Antibody variants against a Bacillales methyltransferase domain-containing protein

The starting design is an antibody Fv that sits across two neighbouring patches of a methyltransferase domain-containing protein from Bacillales. Its heavy chain covers the end of a helix and the loop that follows, while its light chain rests on strands and a second loop. All structures and binding changes here are computed, and none has been checked by measurement.

Target sequence: MKESFDPSLIDRLESPERKKELPASSLLEKLQVNGEVDVLDIGAGTGYFSIPAASLTTGTVYALDTEPAMLEMMRGRAQEQGLTNMKVMEGMVEKLPFQHEAVDRVIASLILHITDQLEESIRQMARVLRPGGRCLCLEWQEDPAEKRVPRPNRVDPHVMKALLEQAGLHVEGIEYPTERHYLIIASK

Starting design: VH: EVQLVESGGGLVQPGGSLRLSCAASGFTFSHFHMNWVRQAPGKGLEWVGQIGNKARSYTTHYAESVKGRFTISRDDSKNSLYLQMNSLKTEDTAVYYCARLNWLNGGILDYWGQGTTVTVSS VL: DIVMTQTPLSLSVTPGQPASISCKSSQSLLPVALINELNWVLQKPGQSPQRLIYEASKRDSGVPDRFSGSGSGTDFTLKISRVEAEDVGVYYCMQNKKYFTFGQGTKLEIK

In silico complex, binder last:
């Protein structure tokens, strides 16, 4: 299912509650975004991770999205803050516009449940990581209270772990930073 | 609306000096790298140099043809870009444009001024 | 230094007919991010240069769809599917991989 623009999505992605539950700086620290590492943020949206990442590394931060409104917003925000190491790009996770071993860090936050080519998408993420690189997957967990109205595109965390391992990544574990999310850090 | 207006061109003898100015409006000047590009009569475009934005500490870079003779500076409080040209040669005769770098759209020079003419002639 | 070479340097076209301009780079303009660092700029008679195409193939805002860019790495092409009188001017390719270098320019005229 293709991602489409929804103006209310901006409000939800940047809500005060979201920022409290999933602080970008905390997750970027877990991913070891520092020094001169190059970072790819897949489905970057409003730049929730990309913008703070560009302040944490002197390397290049590639902010990838398919939605023109998101690309335009990120460009404006990056210019407002003078983030000249941030590159806003159009692209899809199923076919990343990168050479093999192009980046040190990959972020896939709330994007992998959207694709209808999950295995290929994970293979693409592994392909673009350099040896010793790390990726972060943040995804929705099934909420037991919502079982009567199922969310059709959620990916079980153990299935995600298995797919990451099949792509040749070492999964460091599964964390549950909130009741509604799971987090996987994997390395190449 | 983004506007860039160059001034300060004129006639000067070889070995002389000139200072060009570029007044910017319609955007947050301090966020952008700024460039000088020139065009000699009947010739193509030649990049002269770039000055980085505030976040890049205003670092400068020059084409080899002008290195050591030209100095780019800026004053963000006045939304102004400058080109100090020293030891001018007849080869420096050209229309000089200031241009804004939009690095997020693939690093293009997205707005150009109307140009100011420098003539270096004995 | 990255050298940009355009062909032809002059082009005379009957209105309504297509035009094609080639640009070759001495180095690949495709970095690891697979985004070509190649631009096309138009300078109309008596005017300052204006942007047309960035990233080899993306039209800038307000550029008619009769303009298209293509190519990758070292070989690039600008095409105008149907030339109009307002298209006259000098077309430059410009690399932005290492600051900037322009091609020599291609002067387009109407027959």
């Amino acid at each position: 299912m293709k991602e489409s623009f929804d103006p209310s999505l901006i409000d939800r992605l940047e809500s005060p509650e979201r920022k409290k539950e999933l602080p970008a700086s905390s997750l970027l620290e877990k991913l070891q975004v520092n020094g001169e590492v190059d970072v790819l943020d897949i489905g970057a949206g409003t730049g929730y991770f990309s913008i703070p990442a560009a302040s944490l590394t002197t390397g290049t931060v590639y902010a990838l999205d398919t939605e023109p409104a998101m690309l335009e917003m990120m460009r404006g925000r990056a210019q407002e803050q003078g983030l000249t190491n941030m590159k806003v790009m159009e692209g899809m996770v199923e076919k990343l516009p990168f050479q093999h071993e192009a980046v040190d860090r990959v972020i896939a936050s709330l994007i992998l449940h959207i694709t209808d080519q999950l295995e290929e998408s994970i293979r693409q993420m592994a392909r673009v990581l350099r040896p010793g690189g790390r990726c972060l997957c943040l995804e929705w967990q099934e909420d037991p209270a919502e079982k009567r109205v199922p969310r059709p595109n959620r990916v079980d965390p153990h299935v995600m772990k298995a797919l990451l391992e099949q792509a040749g990544l070492h999964v460091e574990g599964i964390e549950y930073p909130t009741e509604r999310h799971y987090l996987i850090i994997a390395s190449k | 609306e983004v506007q860039l207006v160059e001034s300060g061109g004129g006639l000067v003898q070889p070995g002389g000096s000139l200072r060009l100015s570029c007044a910017a409006s319609g955007f947050t000047f301090s966020h952008f790298h700024m460039n000088w590009v020139r065009q000699a009569p009947g010739k193509g475009l030649e990049w002269v140099g770039q000055i980085g934005n505030k976040a890049r500490s205003y670092t400068t870079h020059y084409a080899e043809s002008v290195k050591g003779r030209f100095t780019i500076s800026r004053d963000d409080s006045k939304n102004s870009l400058y080109l100090q040209m020293n030891s001018l040669k007849t080869e420096d005769t050209a229309v000089y444009y200031c241009a804004r770098l939009n690095w997020l759209n693939g690093g293009i020079l997205d707005y150009w001024g109307q140009g100011t003419t420098v003539t270096v002639s004995s | 230094d990255i050298v940009m070479t355009q062909t032809p340097l002059s082009l005379s076209v009957t209105p309504g007919q297509p035009a094609s301009i080639s640009c070759k780079s001495s180095q690949s303009l495709l970095p690891v991010a697979l985004i070509n660092e190649l631009n096309w700029v138009l300078q109309k008679p008596g005017q300052s240069p204006q942007r047309l195409i960035y990233e080899a193939s993306k039209r800038d805002s307000g550029v008619p769809d009769r303009f298209s860019g293509s190519g990758s790495g070292t070989d690039f092409t600008l095409k105008i599917s149907r030339v109009e009188a307002e298209d006259v001017g000098v077309y430059y390719c410009m690399q932005n991989k290492k600051y900037f270098t322009f091609g020599q320019g291609t002067k387009l005229e109407i027959k």

Binder residues carry H: for the heavy chain or L: for the light chain, and target residues have no prefix. Numbering runs sequentially along each chain rather than following an antibody scheme.

At the outset, H:His31, H:Phe32 and H:Leu104 lie against the helix at Glu80, Gln79 and Arg75, respectively. In CDR-L1, L:Val32 through L:Ile35 cover Tyr62, Met89 and the loop around Phe98. Each variant is compared with the reference, the best design so far, beginning with this one.

Is H:W103L tolerated without loss of affinity? Yes, and predicted affinity even improves. In CDR-H3, the tryptophan lies against Ala78, Thr84 and Met86. Leucine settles against Gln79, Gly82 and Thr84, and its backbone hydrogen-bonds to Gln79. Nearby, H:His31 trades its bond to Glu80 for one to Gln79, and H:His33 leaves Thr84 to bond with the Gly82 backbone. The smaller side chain probably lets the heavy chain fit the helix end more closely. This variant becomes the reference.

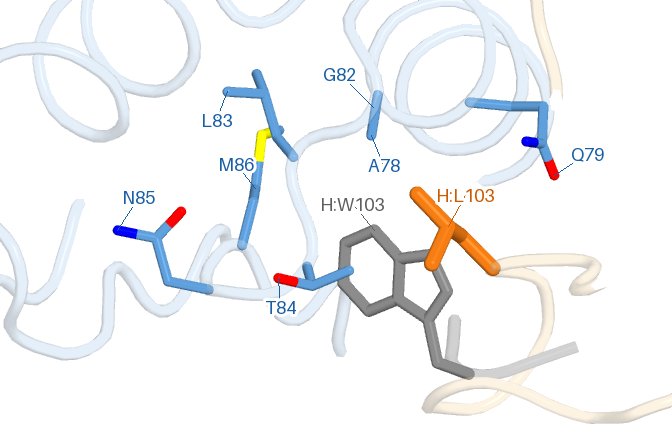
H:W103L near Ala78, Gln79, Gly82, Thr84 and Met86, with the old side chain gray, the new one orange and target residues blue. These views use one predicted model apiece and draw its polar contacts as dashes; the text counts only contacts that most of the models share.

What do H:F32L and H:L101I together do to binding? They are predicted to impair it. In the reference, H:Phe32 of CDR-H1 rests on Gln79, while H:Leu101 of CDR-H3 only grazes Gln79 and Thr84. The variant cannot be placed reliably on the target, so its contacts offer no explanation and neither swap can be singled out. The reference stands.

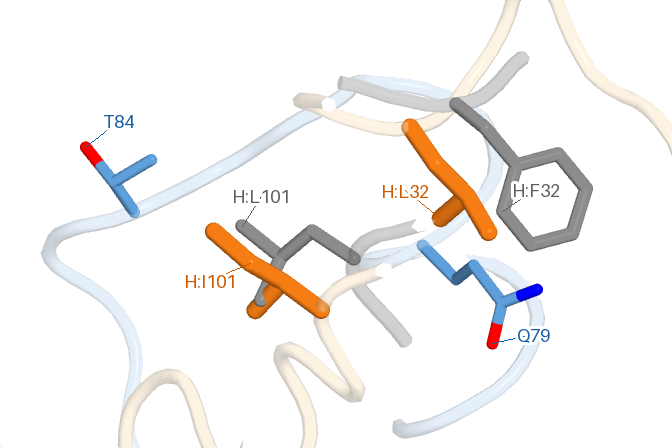
H:F32L and H:L101I with the target's Gln79 and Thr84.

Should I expect L:E37D to boost binding? Yes, a boost is predicted. At this CDR-L1 position, both glutamate and aspartate form a salt bridge with Lys87 on a target strand. The shorter aspartate may hold that charge pair with less flexibility to give up, though the contacts themselves show no difference. The swap joins H:W103L in the reference.

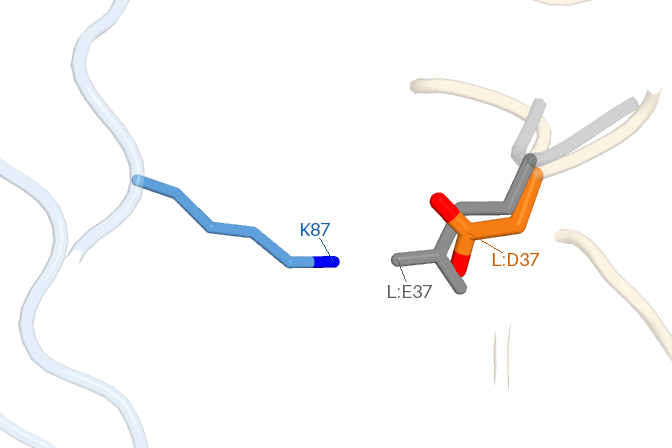
L:E37D beside the target's Lys87.

Can the binder take H:N102D and L:L34E without losing affinity? No, predicted affinity falls. Position H:102 in CDR-H3 only brushes Gln79 with either side chain. L:Leu34 lies against Pro97, Phe98 and Gln99, and glutamate keeps just the first two. A charge beside those nonpolar rings is plausibly costly, but the effects of the two swaps cannot be separated. Neither is kept.

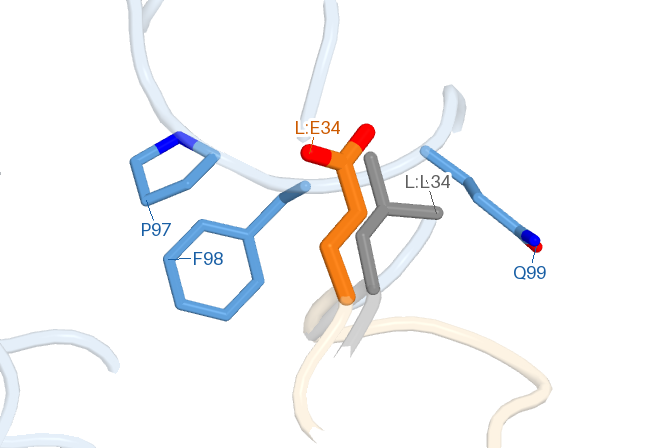
L:L34E beside the target's Pro97, Phe98 and Gln99.

How does H:H33Y affect binding? It weakens binding in the prediction. Tyrosine preserves this CDR-H1 histidine's contact with Gly82, including the hydrogen bond to its backbone, and also reaches Thr84. The contacts therefore do not explain the decline, although the larger ring may be awkward so close to the loop. Histidine stays.

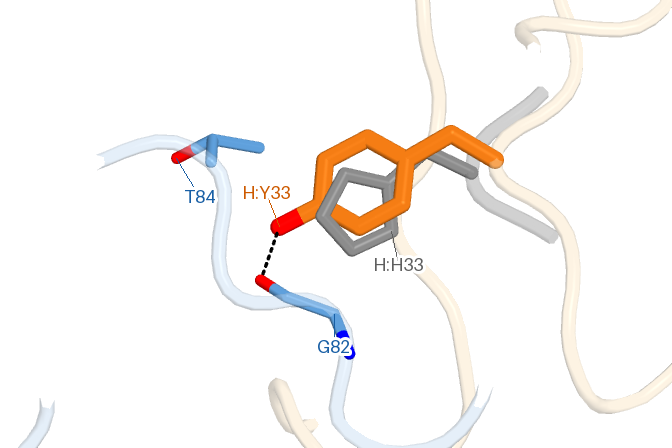
H:H33Y next to the target's Gly82 and Thr84.

Should I expect stronger binding from H:R56D? No, expect a steep decline. H:Arg56 in CDR-H2 hydrogen-bonds to the Gln81 backbone and leans on Gly82, whereas the aspartate variant has no dependable modelled position. The end of a helix like this one exposes carbonyl oxygens, which would plausibly welcome a positive hydrogen-bond donor and repel an acid. The reference keeps arginine.

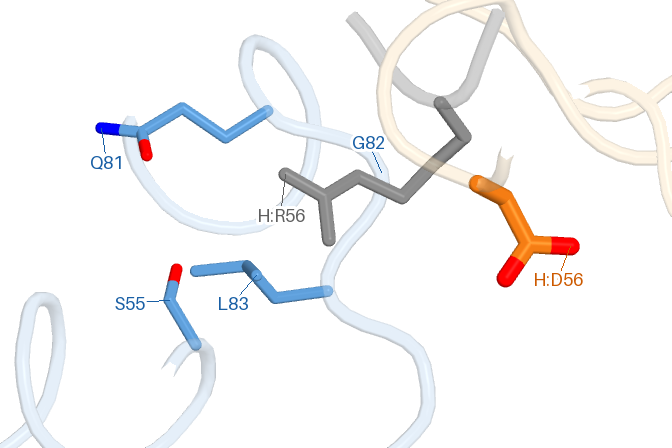
H:R56D with the target's Ser55, Gln81, Gly82 and Leu83.

Is H:F32N tolerated with affinity intact? No, the computed loss is large. Phenylalanine presses against Gln79, while asparagine hardly reaches it. A broad ring seems to cover this part of the helix in a way that a small polar side chain cannot. The swap is set aside.

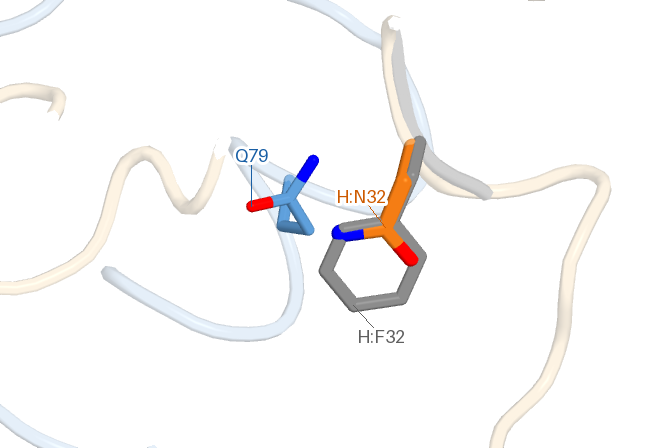
H:F32N beside the target's Gln79.

What does L:A33Y do to binding? It impairs predicted binding. This CDR-L1 alanine nestles among Tyr62, Met89 and Phe98. Tyrosine still meets both aromatic residues but exchanges Met89 for Lys87, the salt-bridge partner of L:Asp37. The space probably suits a methyl group better than a bulky ring, and alanine remains.

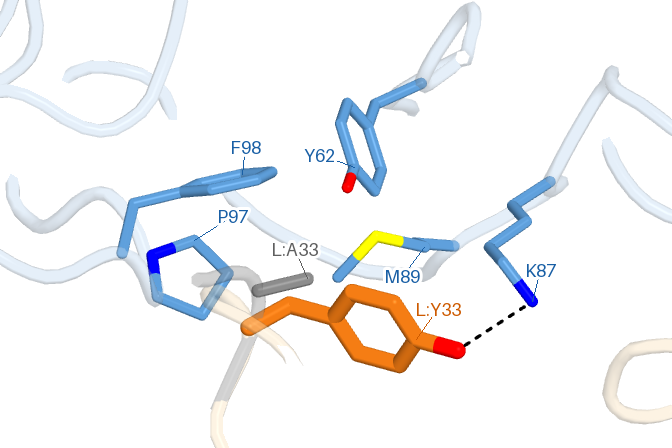
L:A33Y among the target's Tyr62, Lys87, Met89 and Phe98.

Should I expect H:R56D with H:L103T to boost binding? No, expect a decline. Aspartate gives up the arginine's hold on Gln81 and Gly82 and finds no lasting contact. Threonine keeps the leucine's backbone bond to Gln79, adds a bond to that residue's backbone, and touches Leu83 and Gly82 but no longer Thr84. Losing arginine is a likely cost, although the contacts do not settle why the pair fares less badly than H:R56D alone. The reference is unchanged.

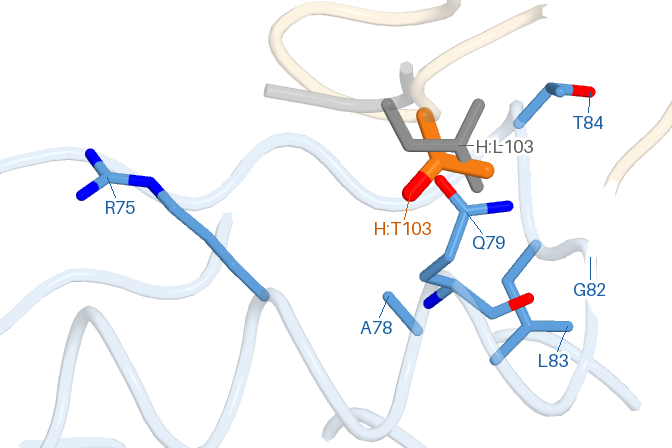
H:L103T near the target's Gln79, Gly82, Leu83 and Thr84.

Is L:V32L tolerated without loss of affinity? Yes, predicted affinity is about the same. Leucine retains this CDR-L1 position's backbone-to-backbone hydrogen bond with Gln99 and its contacts with Gln99 and Ala102, while dropping Tyr62. The backbone bond may matter more than the exact shape of the aliphatic side chain. With no clear gain, valine stays.

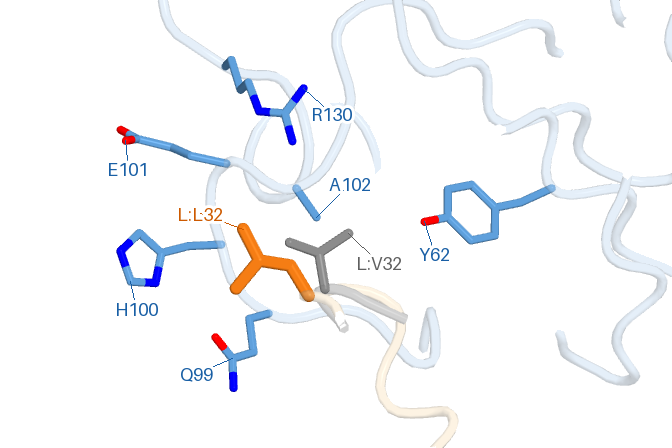
L:V32L near the target's Tyr62, Gln99 and Ala102.

What happens to binding with H:R56N? It is predicted to weaken. Asparagine hydrogen-bonds to the backbones of both Gln81 and Gly82, but the arginine's packing against Gly82 disappears, as does the bond from H:Asn53 to Gln79. A hydrogen-bond donor alone appears insufficient, suggesting that arginine's length or charge contributes. The swap is not carried forward.

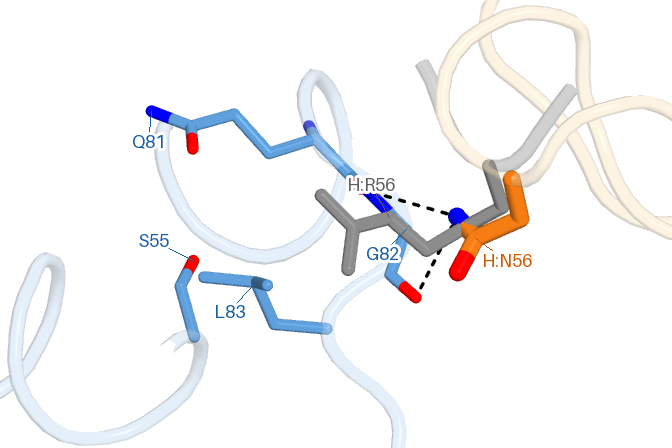
H:R56N with the target's Ser55, Gln81, Gly82 and Leu83.

Should I expect a boost from H:N53I? No, expect little change. H:Asn53 in CDR-H2 bonds to the backbones of Gln79 and Glu80, whereas isoleucine lies against Gln81 and Gly82. The new packing may roughly repay the lost hydrogen bonds. The reference retains asparagine.

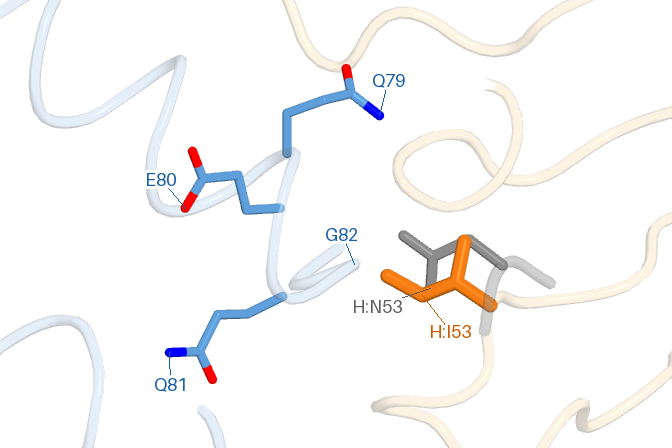
H:N53I alongside the target's Gln79, Glu80, Gln81 and Gly82.

Are H:N53V and H:R56W tolerated together? No, predicted affinity drops sharply. The original pair hydrogen-bonds to the target backbone from Gln79 through Gln81, and no trustworthy arrangement emerges for the variant. Since isoleucine is tolerated at H:53 and other replacements of H:Arg56 fare poorly, tryptophan is the likelier cause, but neither swap is tested alone. Both are dropped.

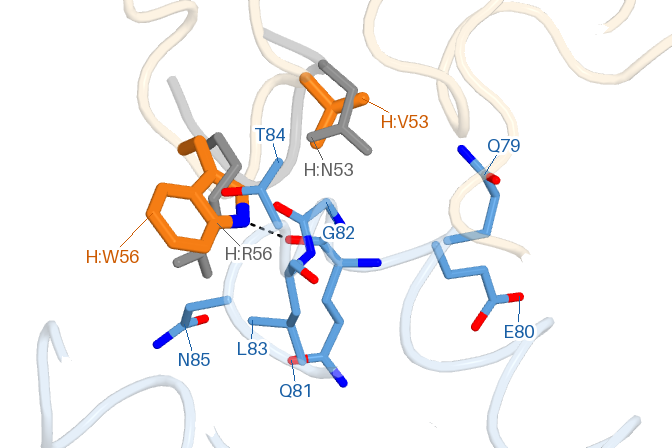
H:N53V and H:R56W with the target stretch from Gln79 to Asn85.

What do H:A55H and L:P31S do to binding? Together they are predicted to enhance it. In CDR-H2, alanine touches only Gln81, while histidine also lies against Glu80 and hydrogen-bonds to its backbone, though H:Asn53 loses its bond to Gln79. In CDR-L1, proline skims Lys87 and Gln99, and serine skims only Gln99. The histidine's contacts offer one explanation, but removing proline could also relax the light-chain loop, so the credit belongs to the pair. Both enter the reference.

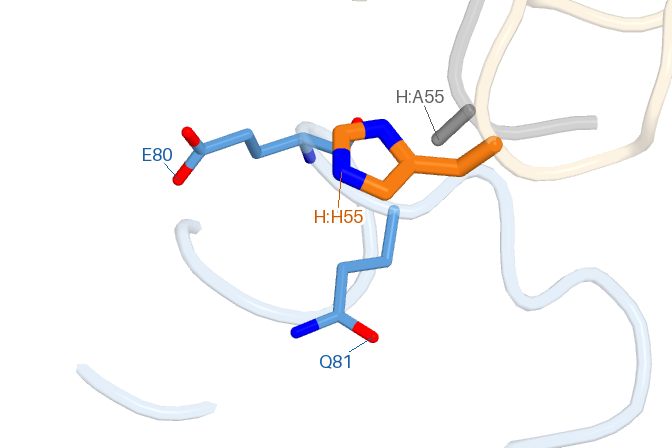
H:A55H beside the target's Glu80 and Gln81.

Should I expect H:L103T on its own to boost binding? No, expect weaker binding. Threonine adds a hydrogen bond to the Gln79 backbone and touches Leu83 in place of Thr84. Across the interface, L:Val32 loses its packing against Gln99 and L:Leu34 loses Phe98. The extra bond apparently does not make up for leucine's nonpolar fit and those light-chain contacts. Leucine stays.

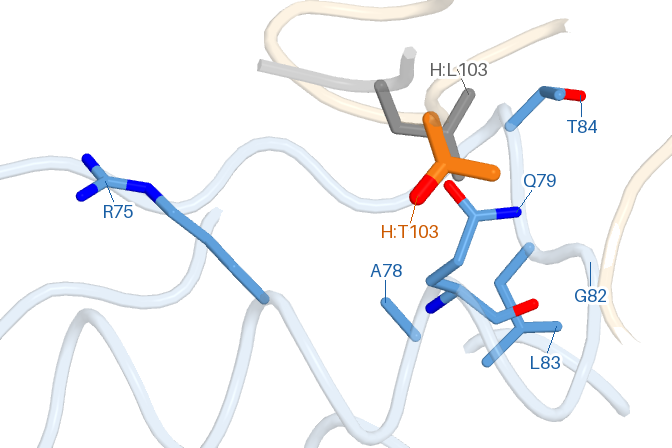
H:L103T with the target's Gln79, Gly82, Leu83 and Thr84.

The best design overall carries H:W103L, H:A55H, L:P31S and L:E37D. Its predicted binding is far better than that of the start, and its interface is modelled with moderate confidence.

Final design: VH: EVQLVESGGGLVQPGGSLRLSCAASGFTFSHFHMNWVRQAPGKGLEWVGQIGNKHRSYTTHYAESVKGRFTISRDDSKNSLYLQMNSLKTEDTAVYYCARLNLLNGGILDYWGQGTTVTVSS VL: DIVMTQTPLSLSVTPGQPASISCKSSQSLLSVALINDLNWVLQKPGQSPQRLIYEASKRDSGVPDRFSGSGSGTDFTLKISRVEAEDVGVYYCMQNKKYFTFGQGTKLEIK

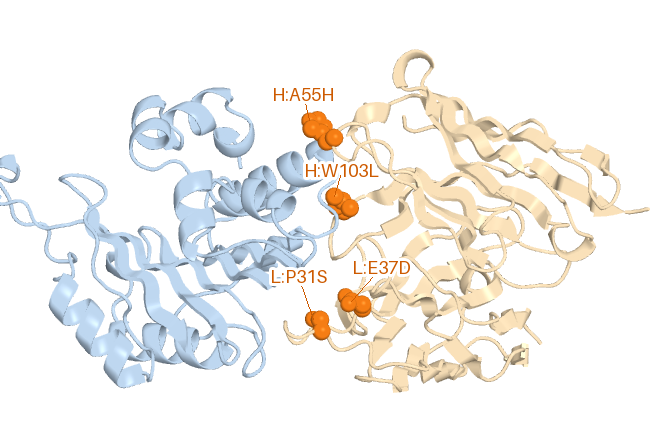
The whole final complex, with the target pale blue, the binder pale orange and side chains that differ from the start as orange spheres.

What does this target want from a binder? The predictions favor a heavy chain that fits closely around Gln79 through Gly82 and offers hydrogen bonds to the backbone there. That means arginine at H:56, an aromatic ring at H:32, histidine over tyrosine at H:33, and leucine over tryptophan or threonine at H:103. Histidine at H:55 is favored in combination with serine at L:31, while H:53 accepts asparagine or isoleucine.

On the light chain, the predictions favor a short acid at L:37 facing Lys87, a small side chain at L:33, valine or leucine at L:32 with its backbone paired to Gln99, and probably a nonpolar residue at L:34. They argue against replacing H:Arg56, shrinking H:Phe32 to a polar residue or crowding L:33, and they show that an added hydrogen bond need not help when packing is lost with it.